Designing a minibinder against the Rhodocyclales surface-adhesin protein E-like domain-containing protein

Target sequence: MRKAILMVLLTAMCSRAMADWVAIDDASYGRTYVNPGTISKSGELVKVWELIDLKQSREHEGKSFFSFTSEVEYDCVRKTFQVLNTAGLTEHMAKGEVIAGGAGPRQWRPVTGGTAAERSWRFVCGKK

Starting binder sequence: ELEELIEAKKEMEKAMAEFEKMMKEMMKAVKKLEKKGKNKKGGKKLKKALSSLLFFYYYLYYKNLPDDKEIEKAEKKQ

Here is the predicted structure of the unmutated complex.
Amino acid sequence: MRKAILMVLLTAMCSRAMADWVAIDDASYGRTYVNPGTISKSGELVKVWELIDLKQSREHEGKSFFSFTSEVEYDCVRKTFQVLNTAGLTEHMAKGEVIAGGAGPRQWRPVTGGTAAERSWRFVCGKK
Amino acid sequence: ELEELIEAKKEMEKAMAEFEKMMKEMMKAVKKLEKKGKNKKGGKKLKKALSSLLFFYYYLYYKNLPDDKEIEKAEKKQ
Repeated sequence: MRKAILMVLLTAMCSRAMADWVAIDDASYGRTYVNPGTISKSGELVKVWELIDLKQSREHEGKSFFSFTSEVEYDCVRKTFQVLNTAGLTEHMAKGEVIAGGAGPRQWRPVTGGTAAERSWRFVCGKK
Repeated sequence: ELEELIEAKKEMEKAMAEFEKMMKEMMKAVKKLEKKGKNKKGGKKLKKALSSLLFFYYYLYYKNLPDDKEIEKAEKKQ
């Protein structure tokens, strides 16, 4: 009984976590995305999962990766960000196997104008 | 200025390429030490840390490149 309810909840959570990526920039190297379904707000701070999808692969330790995800926290007042986690994936759009990455340094850095970071910040913080 | 944006992009690309090369050399060094049978657990932890640092720098690199649209704006101001 409790295990079946837990299985249903886990399935629902997986479905929500697989909610569509929203493109925020399209550049020569590829596209960058945010996942609105992963947005978690705490005061002025917002956590979100982002995706960078590459047009051409890069290589790490003899394996190719075409995309990587990052858990990023934004300060919507200070206009800063820090990276909490990263993971490189063998296929486009965070598909395939995780080949590398890990915990970020958790260091706040400014969001620079005219960059994909600024587009992400505007999107998750509801700024114009 | 257009020249400043183009040069900044080139410097970032060069810096990222140099960092990648350094990371590959460090990974090779760690693997070589592991082969000698010395401190395999420490080597695995260090490789994980290097991998994490590399992907953090990939994030910074891609998220902070001058936007193609900013370059286009600078071109039109010439």

All structures and binding effects described here were computed, not measured.

The first variant was L2A+E70D. Binder Leu2 had no steady partner, and Glu70 lay against target Gly114. The pair was predicted to make the binder more potent and was kept. Ala2 stayed free and Asp70 only grazed target Gly114 and Arg119, so the contacts did not explain the gain.

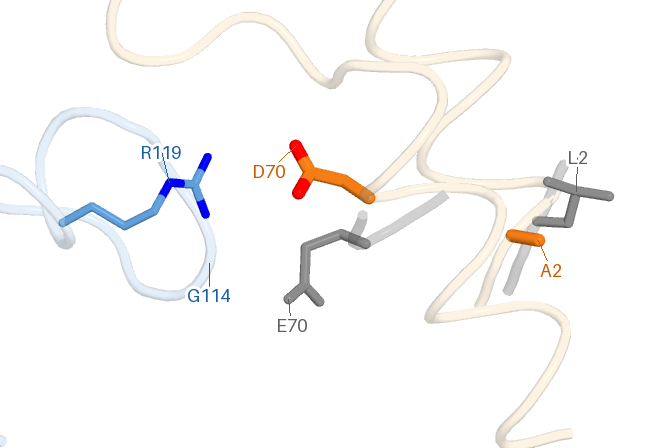
L2A+E70D with target Gly114 and Arg119; old side chains are gray, new ones orange and target residues blue. Only one of the repeated predictions is pictured each time, with dashes for its possible hydrogen bonds; only those that persist from model to model count as bonds in the text.

K48Y+F55M replaced binder Lys48, which skimmed target Gly101, and Phe55, which sat among target His60, Phe65 and Phe68. The prediction was a gain in affinity, and both were carried forward. Tyr48 rested on target Ala100 and hydrogen-bonded to the Gly101 backbone, while Met55 kept many of its predecessor's neighbors. A ring may suit this strand of small residues, though neither substitution was tested alone.

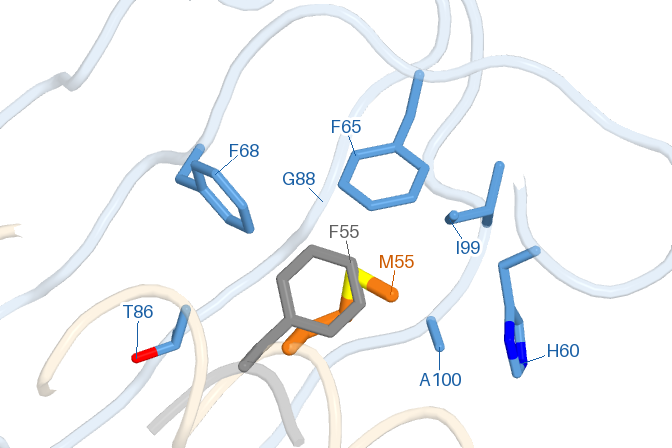
F55M with target His60, Phe65 and Phe68.

Y58T+K63A shortened binder Tyr58, which touched target Arg58, Phe65 and Phe68, and Lys63, which formed a salt bridge with target Glu50. Affinity was estimated to be lower than that of the best design so far. Thr58 no longer reached target Arg58, and Ala63 lost the bridge. Reduced coverage at position 58 was one plausible cause.

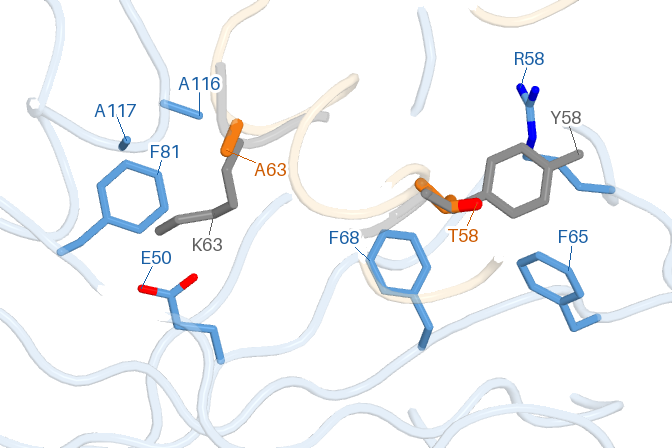
Y58T+K63A with target Glu50, Arg58 and Phe65.

Y48T+K63H changed the binder tyrosine on target Ala100 and the lysine paired with target Glu50. Predicted binding was greatly reduced. Thr48 merely brushed target Gly101, and His63 hydrogen-bonded to Glu50. Losing the ring at 48 probably hurt, perhaps compounded by an awkward fit of histidine.

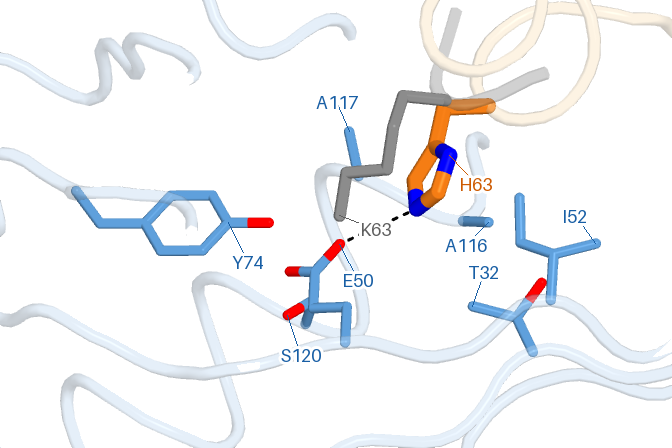
K63H with target Glu50, Ile52 and Ala117.

K31N+Y48W+K63I+D67Y altered binder residues that touched target Glu61, Ala100, Glu50 and Ser28, respectively. Per the model, recognition was probably left intact, and the set was not adopted. Asn31 hydrogen-bonded to target Glu61, Trp48 kept the Gly101 hydrogen bond, Ile63 met Phe81, and Tyr67 reached Arg119. Tryptophan seemed able to stand in for tyrosine, as both offer a ring and a hydrogen-bond donor.

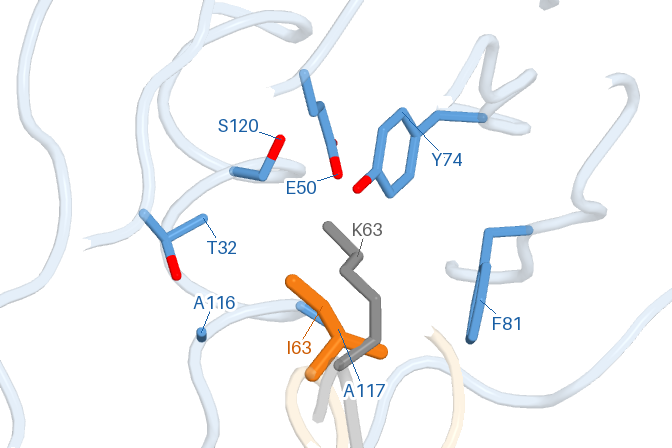
K63I with target Glu50, Phe81 and Ala117.

Y48S+M55F removed the binder ring over target Ala100 and restored phenylalanine beside target His60 and Phe65. This rendered the binder less potent in the prediction. Phe55 regained most of its original contacts, but Ser48 hardly reached the target. With Met55 also gone, the result only suggested that Tyr48 mattered.

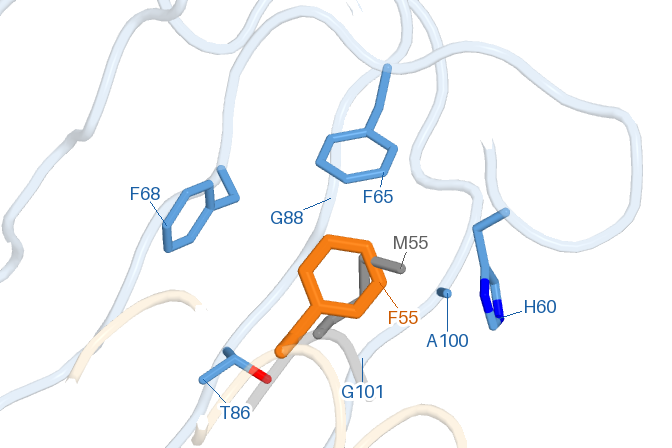
M55F with target His60, Phe65 and Phe68.

M55A+Y59F+L60I+L65T came next. Binder Met55 had touched target His60 and Ala100, Tyr59 had hydrogen-bonded to target Glu50, and the leucines had met target Phe81 and Tyr29, respectively. The computed result was a gain in affinity, and all four were kept. Phe59 nestled among target Glu50, Ile52, Ser70, Val72 and Val83. Ala55 touched target Phe65 and Phe68, Ile60 retained Val83 and Arg109, and Thr65 made little contact. The partly nonpolar pocket around 59 may prefer a ring without a hydroxyl, though that change was not isolated.

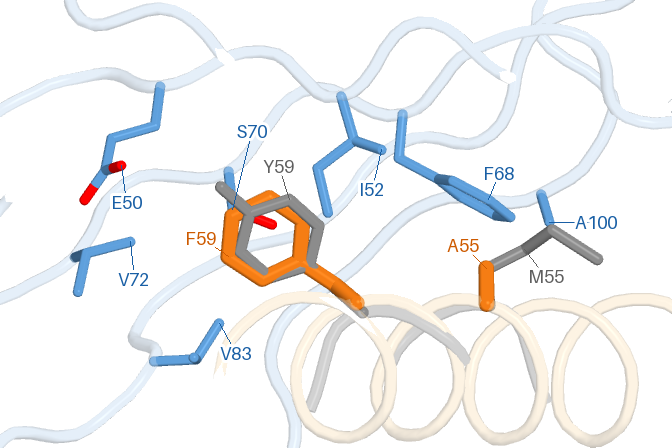
M55A+Y59F with target Glu50, Ile52, Phe68 and Val83.

Y48F+L53F+L54E+P66Y changed binder residues lying near target Gly101, Pro105, His60 and Thr115, respectively. Estimated affinity fell below that of the best design so far. Phe48 lost the hydrogen bond to target Gly101, and Glu54 traded packing against His60 for a hydrogen bond. Either loss might have outweighed the new rings against target Pro105 and Thr115.

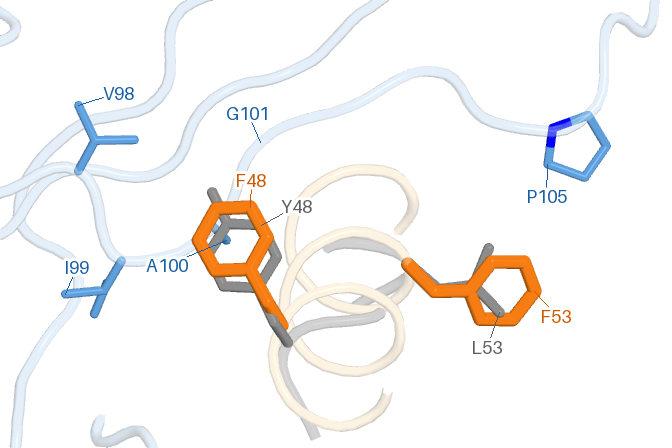
Y48F+L53F with target Ala100, Gly101 and Pro105.

K47F+F56Q replaced binder Lys47, which had no lasting contact, and Phe56, which covered target Val83, Thr86, Gly104 and Pro105. Modelled binding was essentially unchanged, and neither was kept. Phe47 reached target Glu61, while Gln56 stayed on Val83 and hydrogen-bonded to the Pro105 backbone, possibly offsetting the lost ring.

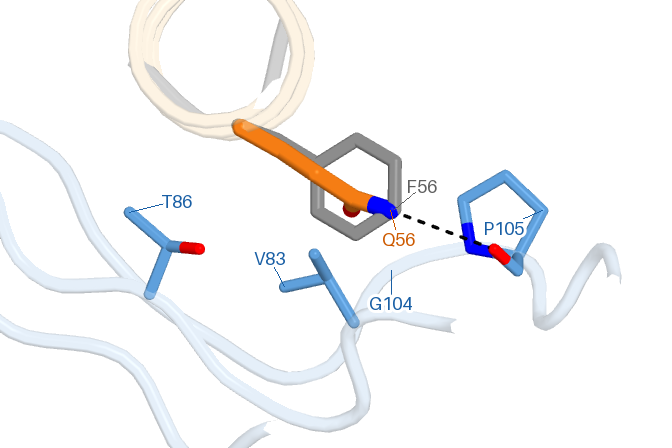
F56Q with target Val83 and Pro105.

F59N+Y62R exchanged binder Phe59, in the pocket by target Ile52, and Tyr62, which lay against target Tyr29, Leu54 and Phe68. According to the model, this probably impaired recognition. Asn59 touched only target Thr86, and Arg62 only Tyr29. The polar replacements likely left nonpolar surface uncovered.

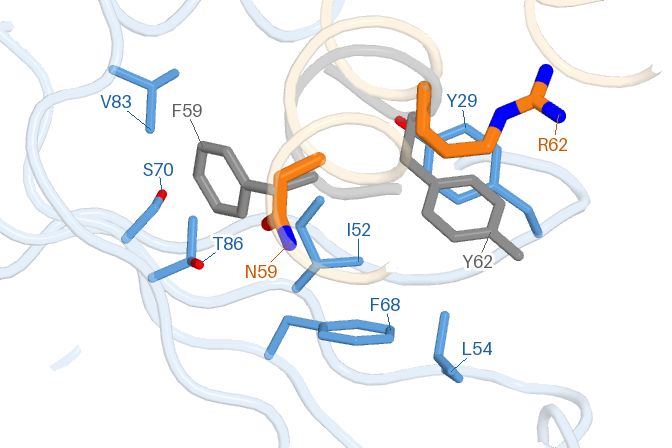
F59N+Y62R with target Tyr29, Ile52 and Thr86.

F56Q+K63A removed the binder ring on target Val83 and the charge facing target Glu50. The binder was predicted to be neither more nor less potent, and the pair was set aside. Gln56 hydrogen-bonded to the target Val83 backbone, and Ala63 kept backbone hydrogen bonds with target Ala116 and Ala117. The salt bridge appeared dispensable, pointing to Y58T as the likelier cause of the Y58T+K63A loss.

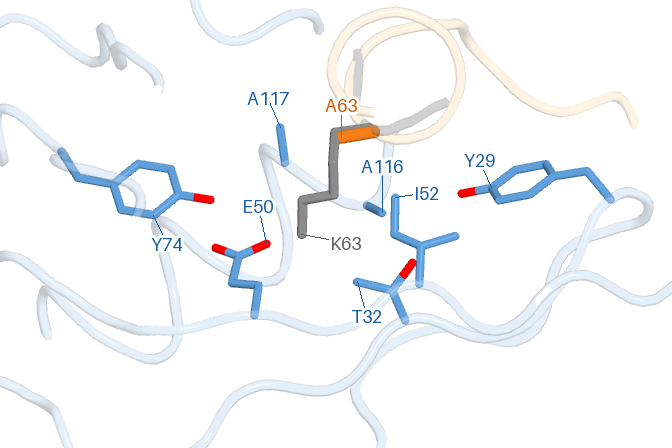
K63A with target Glu50, Ala116 and Ala117.

L5M+A55M changed binder Leu5, beside target Gly113, and Ala55, beside target Phe65 and Phe68. The calculation gave no clear change in affinity, so the design stood. Met5 added target Gly114, and Met55 spread to His60, Gly88, Ile99 and Ala100. The extra contact apparently bought little.

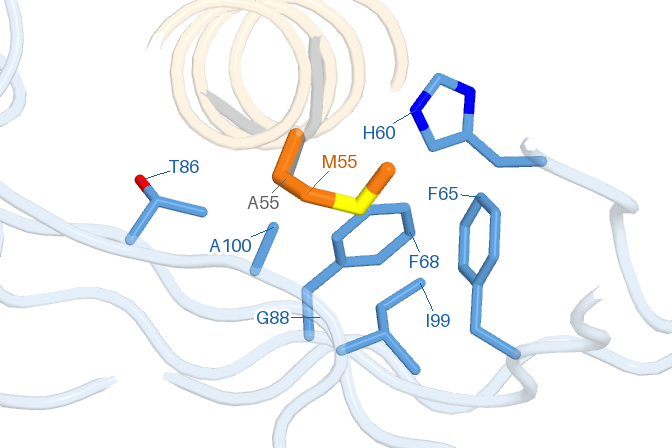
A55M with target His60, Phe65 and Ile99.

A55M+K63A enlarged the same binder alanine by target Phe65 and trimmed the lysine bridging to target Glu50. Affinity was estimated to be close to that of the best design so far, which was retained. Met55 again reached target His60, and Ala63 held its backbone hydrogen bonds. Those bonds need no particular side chain, which may explain the tolerance.

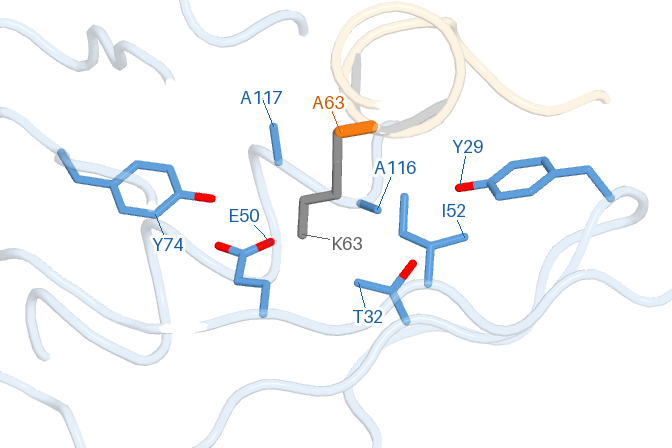
K63A with target Glu50, Ile52 and Ala117.

E20Y+F56M+F59D+Y62E replaced binder Glu20, salt-bridged to target Arg58, and the rings on target Pro105, Ile52 and Tyr29, respectively. Computed binding dropped sharply. Tyr20 lost contact, Met56 stayed on target Pro105, Asp59 made only a hydrogen bond to Ser70, and Glu62 paired with Arg58. A likely cost was putting a carboxylate in the pocket near target Glu50 while stripping away aromatic packing.

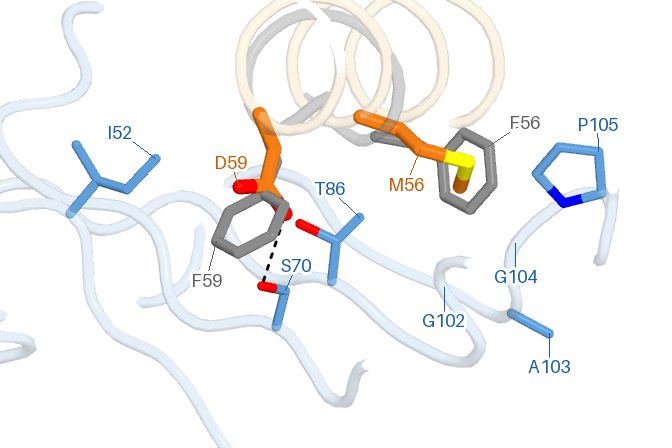
F56M+F59D with target Ile52, Ser70 and Pro105.

S52R+F56Q altered binder Ser52, hydrogen-bonded to the target Gly101 backbone, and Phe56, over target Val83 and Pro105. The model suggested that recognition was preserved, and neither was adopted. Arg52 and Gln56 bonded to the backbones of target Ala103 and Pro105, respectively. This stretch seemed to accept polar partners.

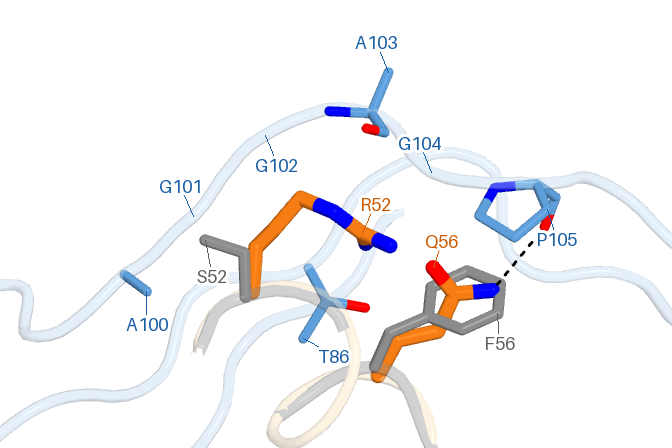
S52R+F56Q with target Gly101, Ala103 and Pro105.

A8K+E20L+Y48F+F59R changed binder Ala8, which grazed target Thr112, and residues engaging target Arg58, Gly101 and the Ile52 pocket, respectively. Predicted potency fell. Lys8 touched target Thr112 and Arg59 formed a salt bridge with Glu50, but the bonds to Arg58 and Gly101 vanished. The new charge pair apparently could not repay these losses and the missing ring at 59.

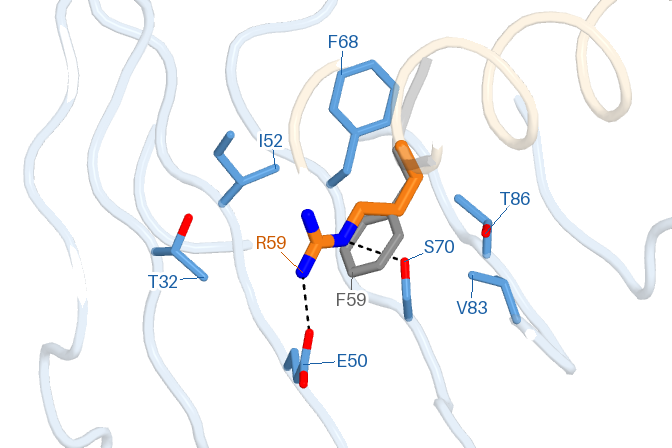
F59R with target Glu50, Ile52 and Ser70.

K31Y+I60Q+Y62F+K63M replaced binder residues contacting target Glu61, Val83, Tyr29 and Glu50, respectively. Modelled affinity showed no real change, and the set was not kept. Tyr31 hydrogen-bonded to target Glu61, Gln60 met Phe81, Met63 lay against Ile52, and Phe62 still covered Tyr29, Leu54 and Phe68. At 62, the ring probably mattered more than the hydroxyl.

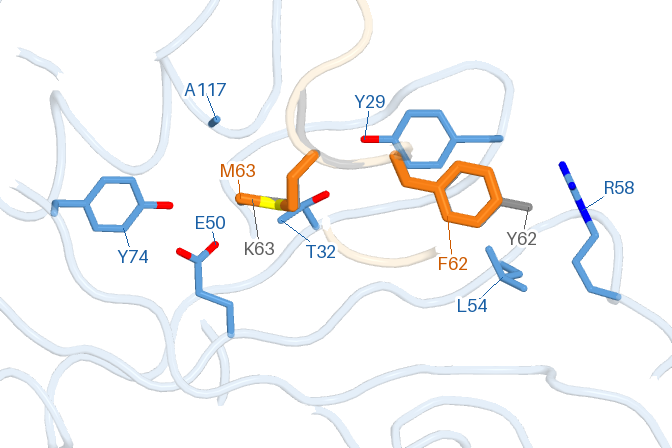
Y62F+K63M with target Tyr29, Glu50 and Leu54.

F56Y+Y57S+F59L+K69L changed binder Phe56 on target Val83, Tyr57 loosely beside target Arg109, Phe59 in its pocket, and Lys69 paired with target Asp25. Estimated affinity was lower than that of the best design so far. Tyr56 hydrogen-bonded to target Arg109, Ser57 was free, Leu69 lost the salt bridge, and Leu59 no longer reached target Glu50 or Val72. An underfilled pocket would fit the other losses involving 59.

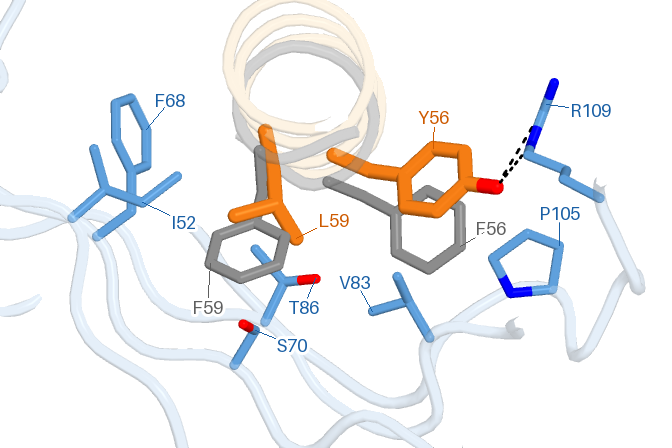
F56Y+F59L with target Ile52, Val83 and Arg109.

The best design overall carried L2A+K48Y+F55A+Y59F+L60I+L65T+E70D and was predicted to bind far better than the start.

Final sequence: EAEELIEAKKEMEKAMAEFEKMMKEMMKAVKKLEKKGKNKKGGKKLKYALSSLLAFYYFIYYKNTPDDKDIEKAEKKQ

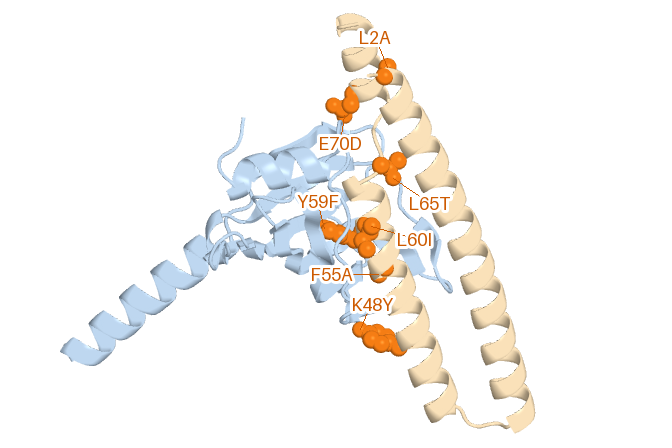
The final complex, with the target pale blue, the binder pale orange and side chains that differ from the start as orange spheres.

The predictions favored a row of aromatic side chains on the binder's second helix, although each assignment rested on combined substitutions. They preferred phenylalanine at 59, against target Ile52, Val72 and Val83, and tyrosine or tryptophan at 48, covering target Ala100 and bonding to the Gly101 backbone. They also favored tyrosine at 58, by target Arg58 and Phe65, and tyrosine or phenylalanine at 62, over target Tyr29, Leu54 and Phe68.

Other binder positions were more forgiving: alanine sufficed at 55, glutamine was tolerated at 56, and 63 accepted alanine, isoleucine or methionine with its backbone hydrogen bonds intact. The choices to avoid, on these predictions, were small polar residues at 48 or 58, charged residues at 62, smaller or charged residues at 59, and possibly histidine at 63.